Antibody variants against a bacterial CHC2 zinc finger

The antibody Fv studied here covers a patch of strands and loops on a bacterial CHC2 zinc finger domain-containing protein, where aromatic side chains lie among positively charged ones and several glycines.

Target: IPERFLDELIARTDLVDLVSESVHLTKKGSSYWGCCPFHSEKTPSFHVVPDRQIYKCFGCGKGGGAINFVMELENLSFREA

Starting antibody: VH: QVQLQESGPGLVKPSETLSLTCTVSGFSVGDAILHWVRQAPGKGLEWLGVINPRGITNYNTPFTSRLTISVDTSKNQFSLKLSSVTAADTAVYYCAREDDLTLDHWGQGTLVTVSS VL: EIVLTQSPDFQSVTPKEKVTITCRASQSVYRELHWYQQKPDQSPKLLIKHASTLHSGIPSRFSGSGSGTDFTLTINSLEAEDAATYYCQQDVNFPPTFGQGTKLEIK

The predicted pose of the binder on its target:
């Protein structure tokens, strides 16, 4: 499967649904919070804004859309292997 | 009627700590994402840092060793402390609220001059 | 860090003309590019959010367009009160960044 096609499929995925596969999210108002999967933390600093399909982690500073999220998870998984 | 207002000394001596307070009304500091932004005279906007509703901060890289942002929920205020100031820290300082990834409300700004 | 580069830095303009200001991001910010207006001795004011959505209370002569890395602010029929400095801004990841500003003056 061409990498460009996979990226387009990921970009069409709802970010909350995608992140929820890896992170327990709690809704606060119109957005969600959870513990960042990309670094160790006990206090939720990972913010997901559904209306924008953007996440930001106040702890580690990483943010972006669904493609960025998948790429960060793959990078983390590779390093653990 | 969301409002933010900066307050603090207008003159700070070099090497000392710049300390500002933002008093807010129309919302609780404990429920908001709150930023500090500054602007040197005749220059552009420079983001300093943010504090979220859980008290987690993120600071712009040049300021990580000198900047502290904190909240006081009992007074509905949040504050900025910038240590070891120099003339380069002379600027108008703004507090601002984030909503939907935008800075939709700003304070009036307060000029802080660093001079002996 | 995402660098935002505005063009031009300065423009002297005639009332009722169309004005275009551009902002280029060093990497994609999706549609999360916002425009602020700052008049002398005033705080910045949100004009356009999310590339193209007009903020409440902003005159319809202002519009925004673009996605990814290339964005444009347009003033369709310039008025005298539009003399100001305009900044683009992104808040997709940390740190949030602003463009260097575009100053518009009236001839």
């Amino acid at each position: 499967i061409p990498e460009r096609f996979l990226d387009e499929l990921i970009a069409r995925t709802d970010l909350v649904d995608l992140v929820s596969e890896s992170v327990h999210l709690t809704k606060k108002g119109s957005s969600y919070w959870g513990c960042c999967p990309f670094h160790s933390e006990k206090t939720p600093s990972f913010h997901v804004v559904p209306d924008r399909q953007i996440y930001k982690c106040f702890g580690c500073g990483k943010g972006g859309g669904a493609i960025n999220f998948v790429m960060e998870l793959e990078n983390l998984s590779f390093r653990e292997a | 009627q969301v409002q933010l207002q900066e307050s603090g000394p207008g003159l700070v001596k070099p090497s000392e700590t710049l300390s500002l307070t933002c008093t807010v009304s129309g919302f609780s500091v404990g429920d908001a994402i709150l930023h500090w932004v500054r602007q040197a005279p005749g220059k552009g906007l420079e983001w300093l840092g943010v504090i979220n509703p859980r008290g987690i901060t993120n600071y712009n890289t040049p300021f990580t060793s000198r900047l502290t942002i904190s909240v006081d929920t009992s007074k509905n205020q949040f504050s900025l402390k910038l240590s070891s100031v120099t003339a380069a820290d002379t600027a108008v300082y703004y507090c601002a609220r984030e909503d939907d990834l935008t800075l939709d409300h700003w304070g009036q700004g307060t000029l802080v001059t660093v001079s002996s | 860090e995402i660098v935002l580069t505005q063009s031009p830095d300065f423009q002297s303009v005639t009332p009722k003309e169309k004005v275009t200001i551009t902002c280029r991001a060093s990497q994609s910010v999706y549609r999360e590019l916002h425009w602020y207006q700052q008049k002398p001795d005033q705080s910045p004011k949100l004009l356009i959010k999310h590339a193209s959505t007009l903020h409440s209370g902003i005159p319809s002569r202002f519009s925004g367009s673009g996605s990814g890395t290339d964005f444009t602010l347009t003033i369709n029929s310039l008025e005298a009160e539009d003399a100001a400095t305009y900044y683009c801004q992104q808040d997709v990841n940390f740190p949030p960044t602003f463009g260097q500003g575009t100053k518009l003056e009236i001839k």

All structures and outcomes are computed, and none has been confirmed by experiment. Antibody residues carry HC (heavy chain) or LC (light chain) and are numbered sequentially along each chain; residues without either label are the target's. Each variant is built on the current lead, initially the starting antibody.

The first variant combines HC Val50Ile and HC Asn52Asp. Both original residues rest against target Phe58, and the asparagine also meets Trp33. According to the prediction, it binds worse than the starting antibody. Both replacements still reach Phe58, but the aspartate leaves Trp33, and HC Glu98 loses its salt bridge to Lys56. A charge may be unwelcome beside these aromatic rings.

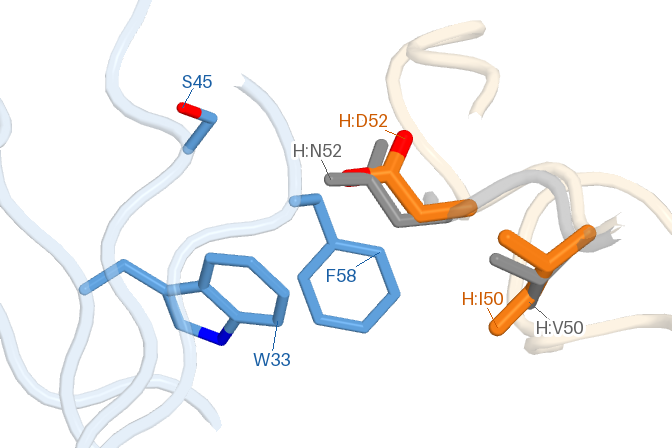
HC Asn52Asp and HC Val50Ile near target Trp33, Ser45 and Phe58, with old side chains gray, new ones orange and target residues blue. Here and below, any dashes link polar atoms that lie close in one sampled model; the text follows the consensus of the predictions, so the two can differ.

HC Asn58Val and HC Leu101Thr replace an asparagine that hydrogen-bonds to the Phe58 backbone and a leucine lying against Val49, Arg52 and Ile54. Predicted affinity sinks far below the current lead's. No reliable binding arrangement emerges, so contacts cannot explain the drop.

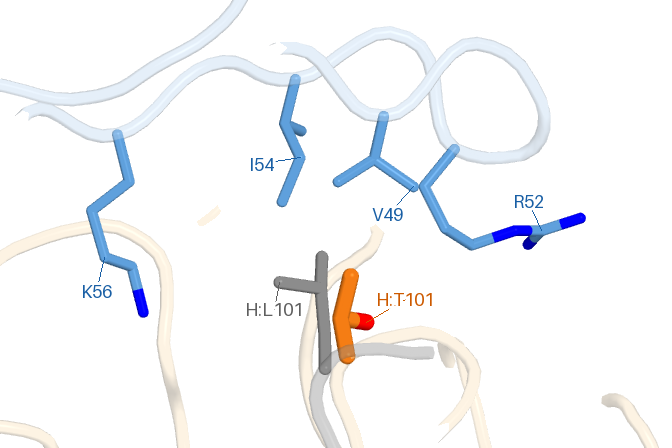
HC Leu101Thr beside target Val49, Arg52, Ile54 and Lys56.

Next come HC Arg54Lys and LC Tyr30Leu. The arginine touches Thr43, close to the like charge of Lys28. The tyrosine covers Ile54, Gly64 and Gly65 and hydrogen-bonds to Asn68 and the Gly65 backbone. This variant is modelled as a better binder and becomes the current lead. The lysine only grazes Thr43 and Pro44, and the leucine keeps just Gly64. Reduced repulsion from Lys28 may help, though neither replacement is tested alone.

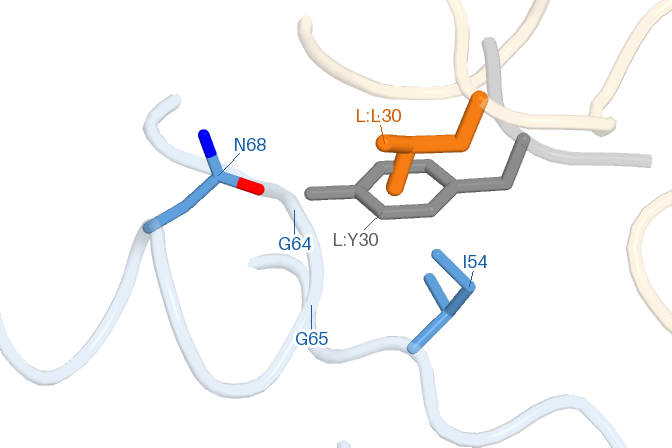
LC Tyr30Leu beside target Ile54, Gly64, Gly65 and Asn68.

HC Asn58Ile removes the side chain bonded to the Phe58 backbone, while LC Val92Gln replaces a valine that skims Ile54, Gly64 and their neighbors. The variant is predicted to perform far worse than the current lead. Its placement on the target is too uncertain to show why.

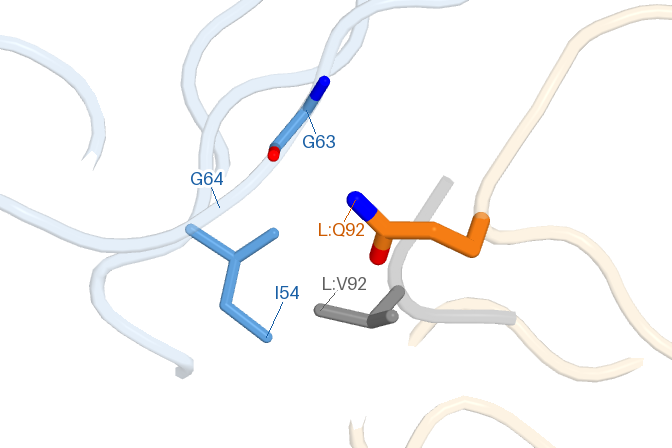
LC Val92Gln near target Ile54, Gly63 and Gly64.

HC Asp31Tyr and HC Ile56Gln change an aspartate that brushes Lys28 and an isoleucine resting on Thr43, Ser45 and Phe58. The computed effect is about neutral. The tyrosine finds no lasting partner, while the glutamine touches Ser45 and hydrogen-bonds to the Pro44 backbone, perhaps making up for lost packing.

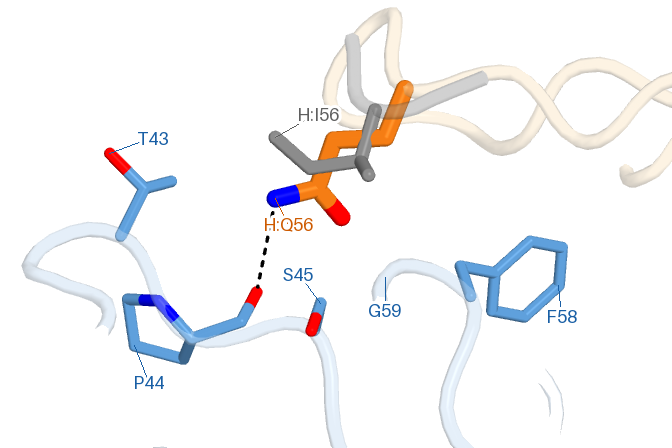
HC Ile56Gln near target Thr43, Pro44, Ser45 and Phe58.

HC Val50Leu and LC Phe94Tyr alter two neighbors of Phe58. LC Phe94 also lies against Lys56, Cys57 and Gly61, sharing a backbone hydrogen bond with that glycine. The prediction has this variant binding much like the current lead. Both replacements preserve those contacts, probably because each resembles its predecessor.

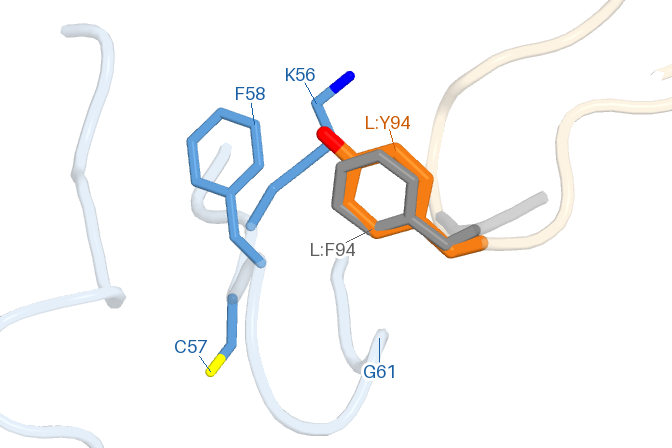
LC Phe94Tyr beside target Lys56, Cys57, Phe58 and Gly61.

LC Leu30Asn and LC Val92Gln put amides in place of the leucine on Gly64 and the loosely engaged valine nearby. Affinity is expected to fall below the current lead's. The asparagine hydrogen-bonds to Asn68 and the glutamine reaches Gly64, but LC Asn93 leaves Gly63. This glycine-rich stretch may prefer a nonpolar cover.

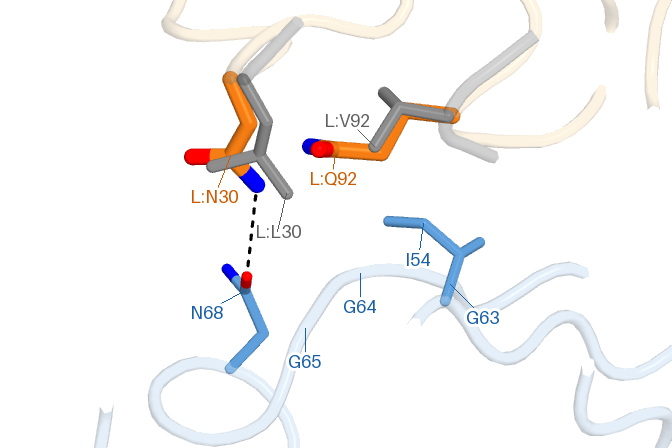
LC Val92Gln and LC Leu30Asn near target Gly63, Gly64 and Asn68.

LC Leu30Asp changes the same leucine, and LC Asp91Glu lengthens an acid paired with Lys56. The result is a worse predicted binder than the current lead. The glutamate keeps the salt bridge and adds a backbone hydrogen bond, but the new aspartate has no stable contact. Losing the leucine's packing is a plausible cost.

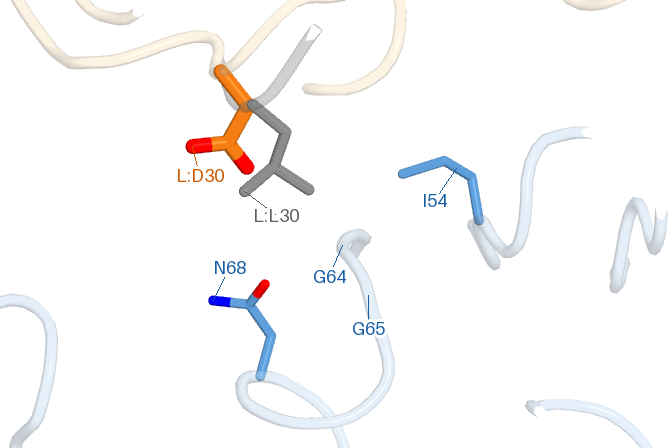
LC Leu30Asp near target Ile54, Gly64, Gly65 and Asn68.

LC Leu30Gly removes the side chain on Gly64, and LC Phe94Tyr adds a hydroxyl to the ring beside Phe58. In the model, this variant performs far worse than the current lead. The tyrosine retains the ring's contacts, while the glycine holds none. Since the tyrosine is tolerated in an earlier pairing, suspicion falls on the glycine, which may also loosen its loop.

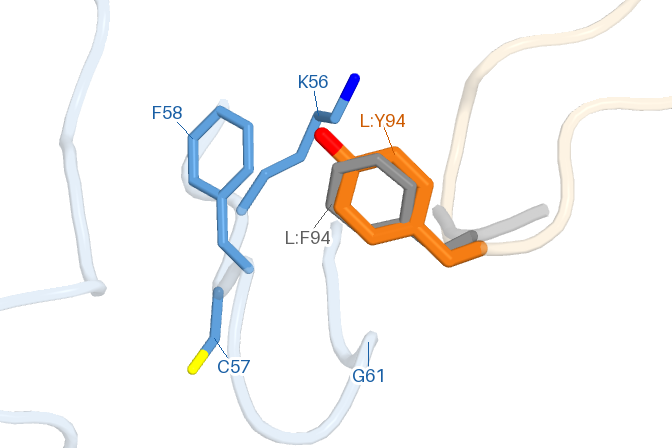
LC Phe94Tyr with target Lys56, Cys57, Phe58 and Gly61.

HC Asp31Glu extends the acid near Lys28, and HC Asn58Val replaces the amide bonded to the Phe58 backbone. The computed effect is unfavorable. The glutamate makes no steady contact, and the valine touches Phe58 without the hydrogen bond. Valine or isoleucine here has now accompanied three setbacks, suggesting that branching next to the backbone fits poorly.

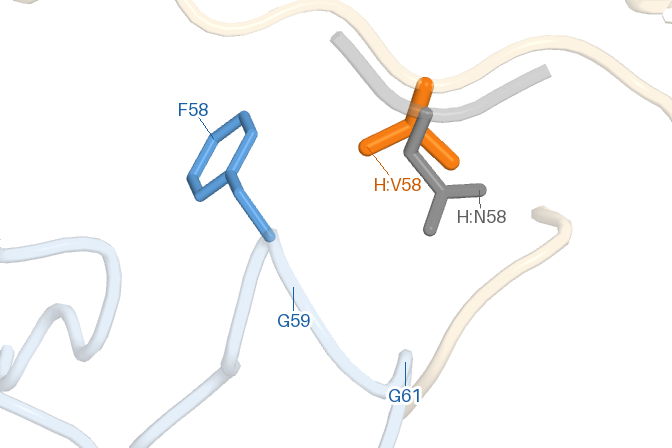
HC Asn58Val beside target Phe58, Gly59 and Gly61.

HC Ile33Leu and HC Val50Ile reshape two residues on Phe58, the first of which also touches Trp33. Predicted binding differs little from the current lead's. Both still meet Phe58, though the leucine leaves Trp33. The ring apparently accepts various aliphatic neighbors, which points toward HC Asn52Asp as the first variant's problem.

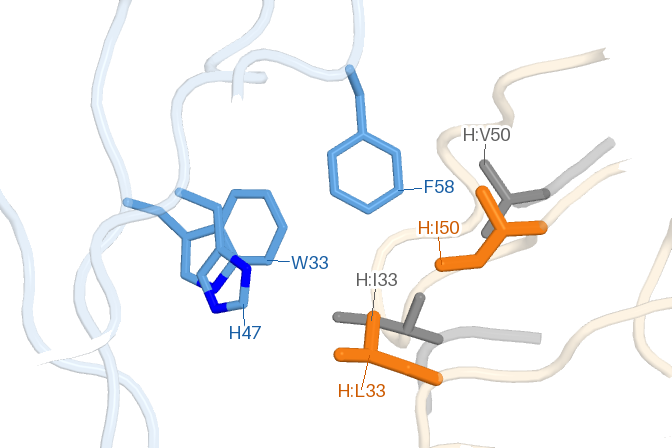
HC Ile33Leu and HC Val50Ile near target Trp33, His47 and Phe58.

HC Lys54Gly and HC Asn58Pro replace the lysine grazing Thr43 and Pro44 and the asparagine bonded to Phe58. Expected affinity stays about level with the current lead's. The glycine scarcely reaches Thr43, the proline rests on Phe58, and HC Glu98 regains Lys56. The asparagine's hydrogen bond thus seems dispensable here, perhaps because other contacts compensate.

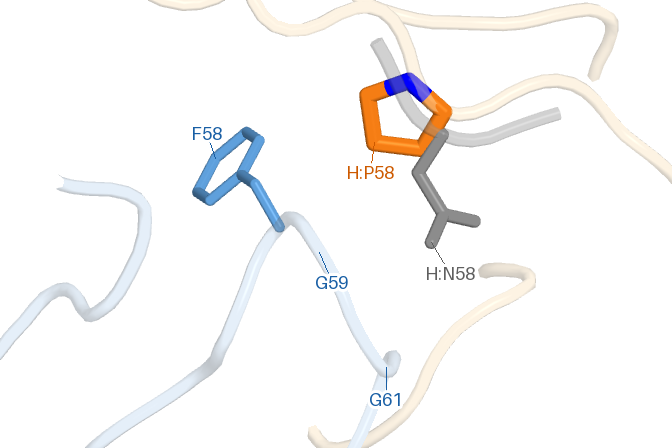
HC Asn58Pro beside target Phe58, Gly59 and Gly61.

HC Asp100Gln and LC Asp91Ser neutralize acids that form salt bridges with Arg52 and Lys56, respectively. This variant is a better binder in the prediction and becomes the current lead. The glutamine only brushes Arg52 and its surroundings, while LC Glu32 takes up the salt bridge. The serine holds Lys56 through a backbone hydrogen bond. The old acids may have cost more to strip of water than their pairings repaid, but their separate effects are unknown.

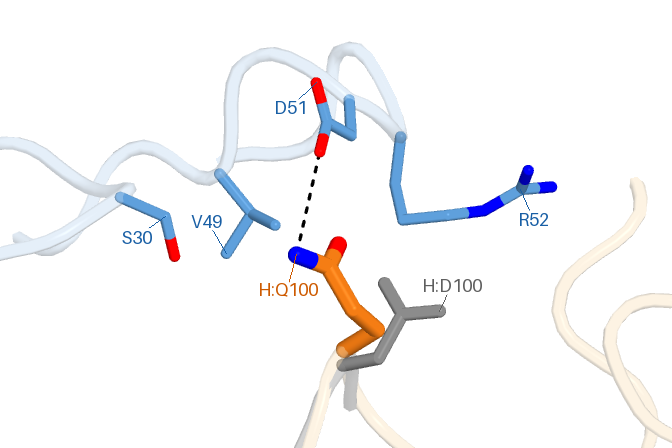
HC Asp100Gln near target Ser30, Val49, Asp51 and Arg52.

HC Ile56His and LC Val92Pro change the isoleucine on Thr43, Ser45 and Phe58 and the valine skimming Ile54. Modelled performance is on par with the current lead. The histidine bonds to the Thr43 backbone and the proline settles on Ile54, but backbone hydrogen bonds to Lys56 and Gly61 disappear. Gains and losses appear to cancel.

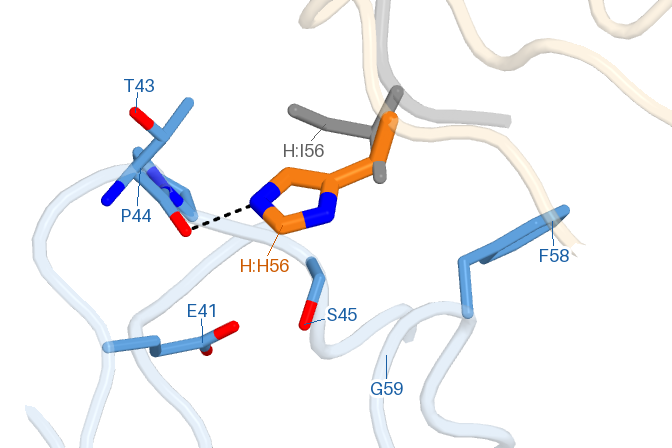
HC Ile56His near target Thr43, Pro44, Ser45 and Phe58.

HC Pro53His and LC Pro96Asp replace one proline that touches Trp33 and another with no regular target contact. The predicted effect is favorable, making this the current lead. The histidine spans Trp33 and Lys28, and the aspartate forms a salt bridge with Lys56. Broader packing, a restored charge partner for Lys56, or both could be responsible.

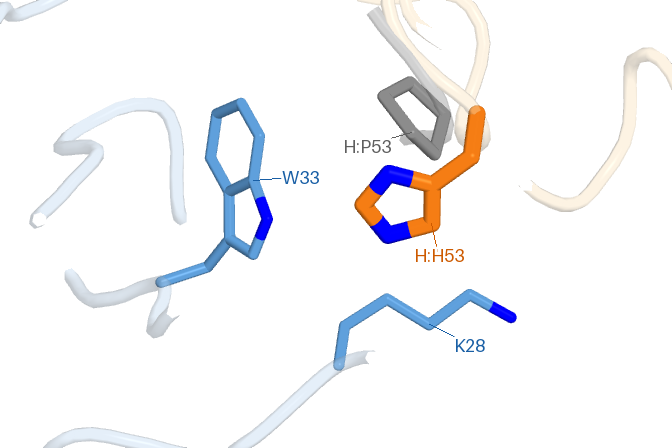
HC Pro53His beside target Lys28 and Trp33.

The best design overall carries HC Pro53His, HC Arg54Lys, HC Asp100Gln, LC Tyr30Leu, LC Asp91Ser and LC Pro96Asp. It is predicted to bind far better than the starting antibody, with a confidently modelled interface.

Final antibody: VH: QVQLQESGPGLVKPSETLSLTCTVSGFSVGDAILHWVRQAPGKGLEWLGVINHKGITNYNTPFTSRLTISVDTSKNQFSLKLSSVTAADTAVYYCAREDQLTLDHWGQGTLVTVSS VL: EIVLTQSPDFQSVTPKEKVTITCRASQSVLRELHWYQQKPDQSPKLLIKHASTLHSGIPSRFSGSGSGTDFTLTINSLEAEDAATYYCQQSVNFPDTFGQGTKLEIK

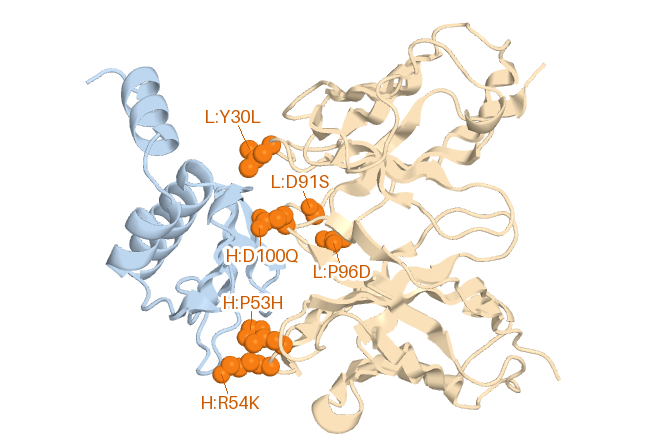
The final complex, with the target pale blue, the antibody pale orange and side chains that differ from the start as orange spheres.

The predictions favor a largely nonpolar surround for target Phe58 and Trp33: aliphatic side chains at HC 33 and HC 50, neutral asparagine at HC 52, and an aromatic ring at LC 94. The best design adds histidine at HC 53, keeps leucine at HC 101 against Val49 and Ile54, and covers Gly64 with leucine at LC 30.

For the target's positive charges, placement seems to matter more than the number of acids. The favored arrangement pairs LC Glu32 with Arg52, LC Asp96 with Lys56 and HC Asp31 with Lys28, leaving HC 100 and LC 91 neutral and polar. Because replacements come in pairs, single-position advice remains an inference, but the predictions argue against valine or isoleucine at HC 58, against glycine, asparagine or aspartate at LC 30, and more tentatively against aspartate at HC 52 and arginine at HC 54.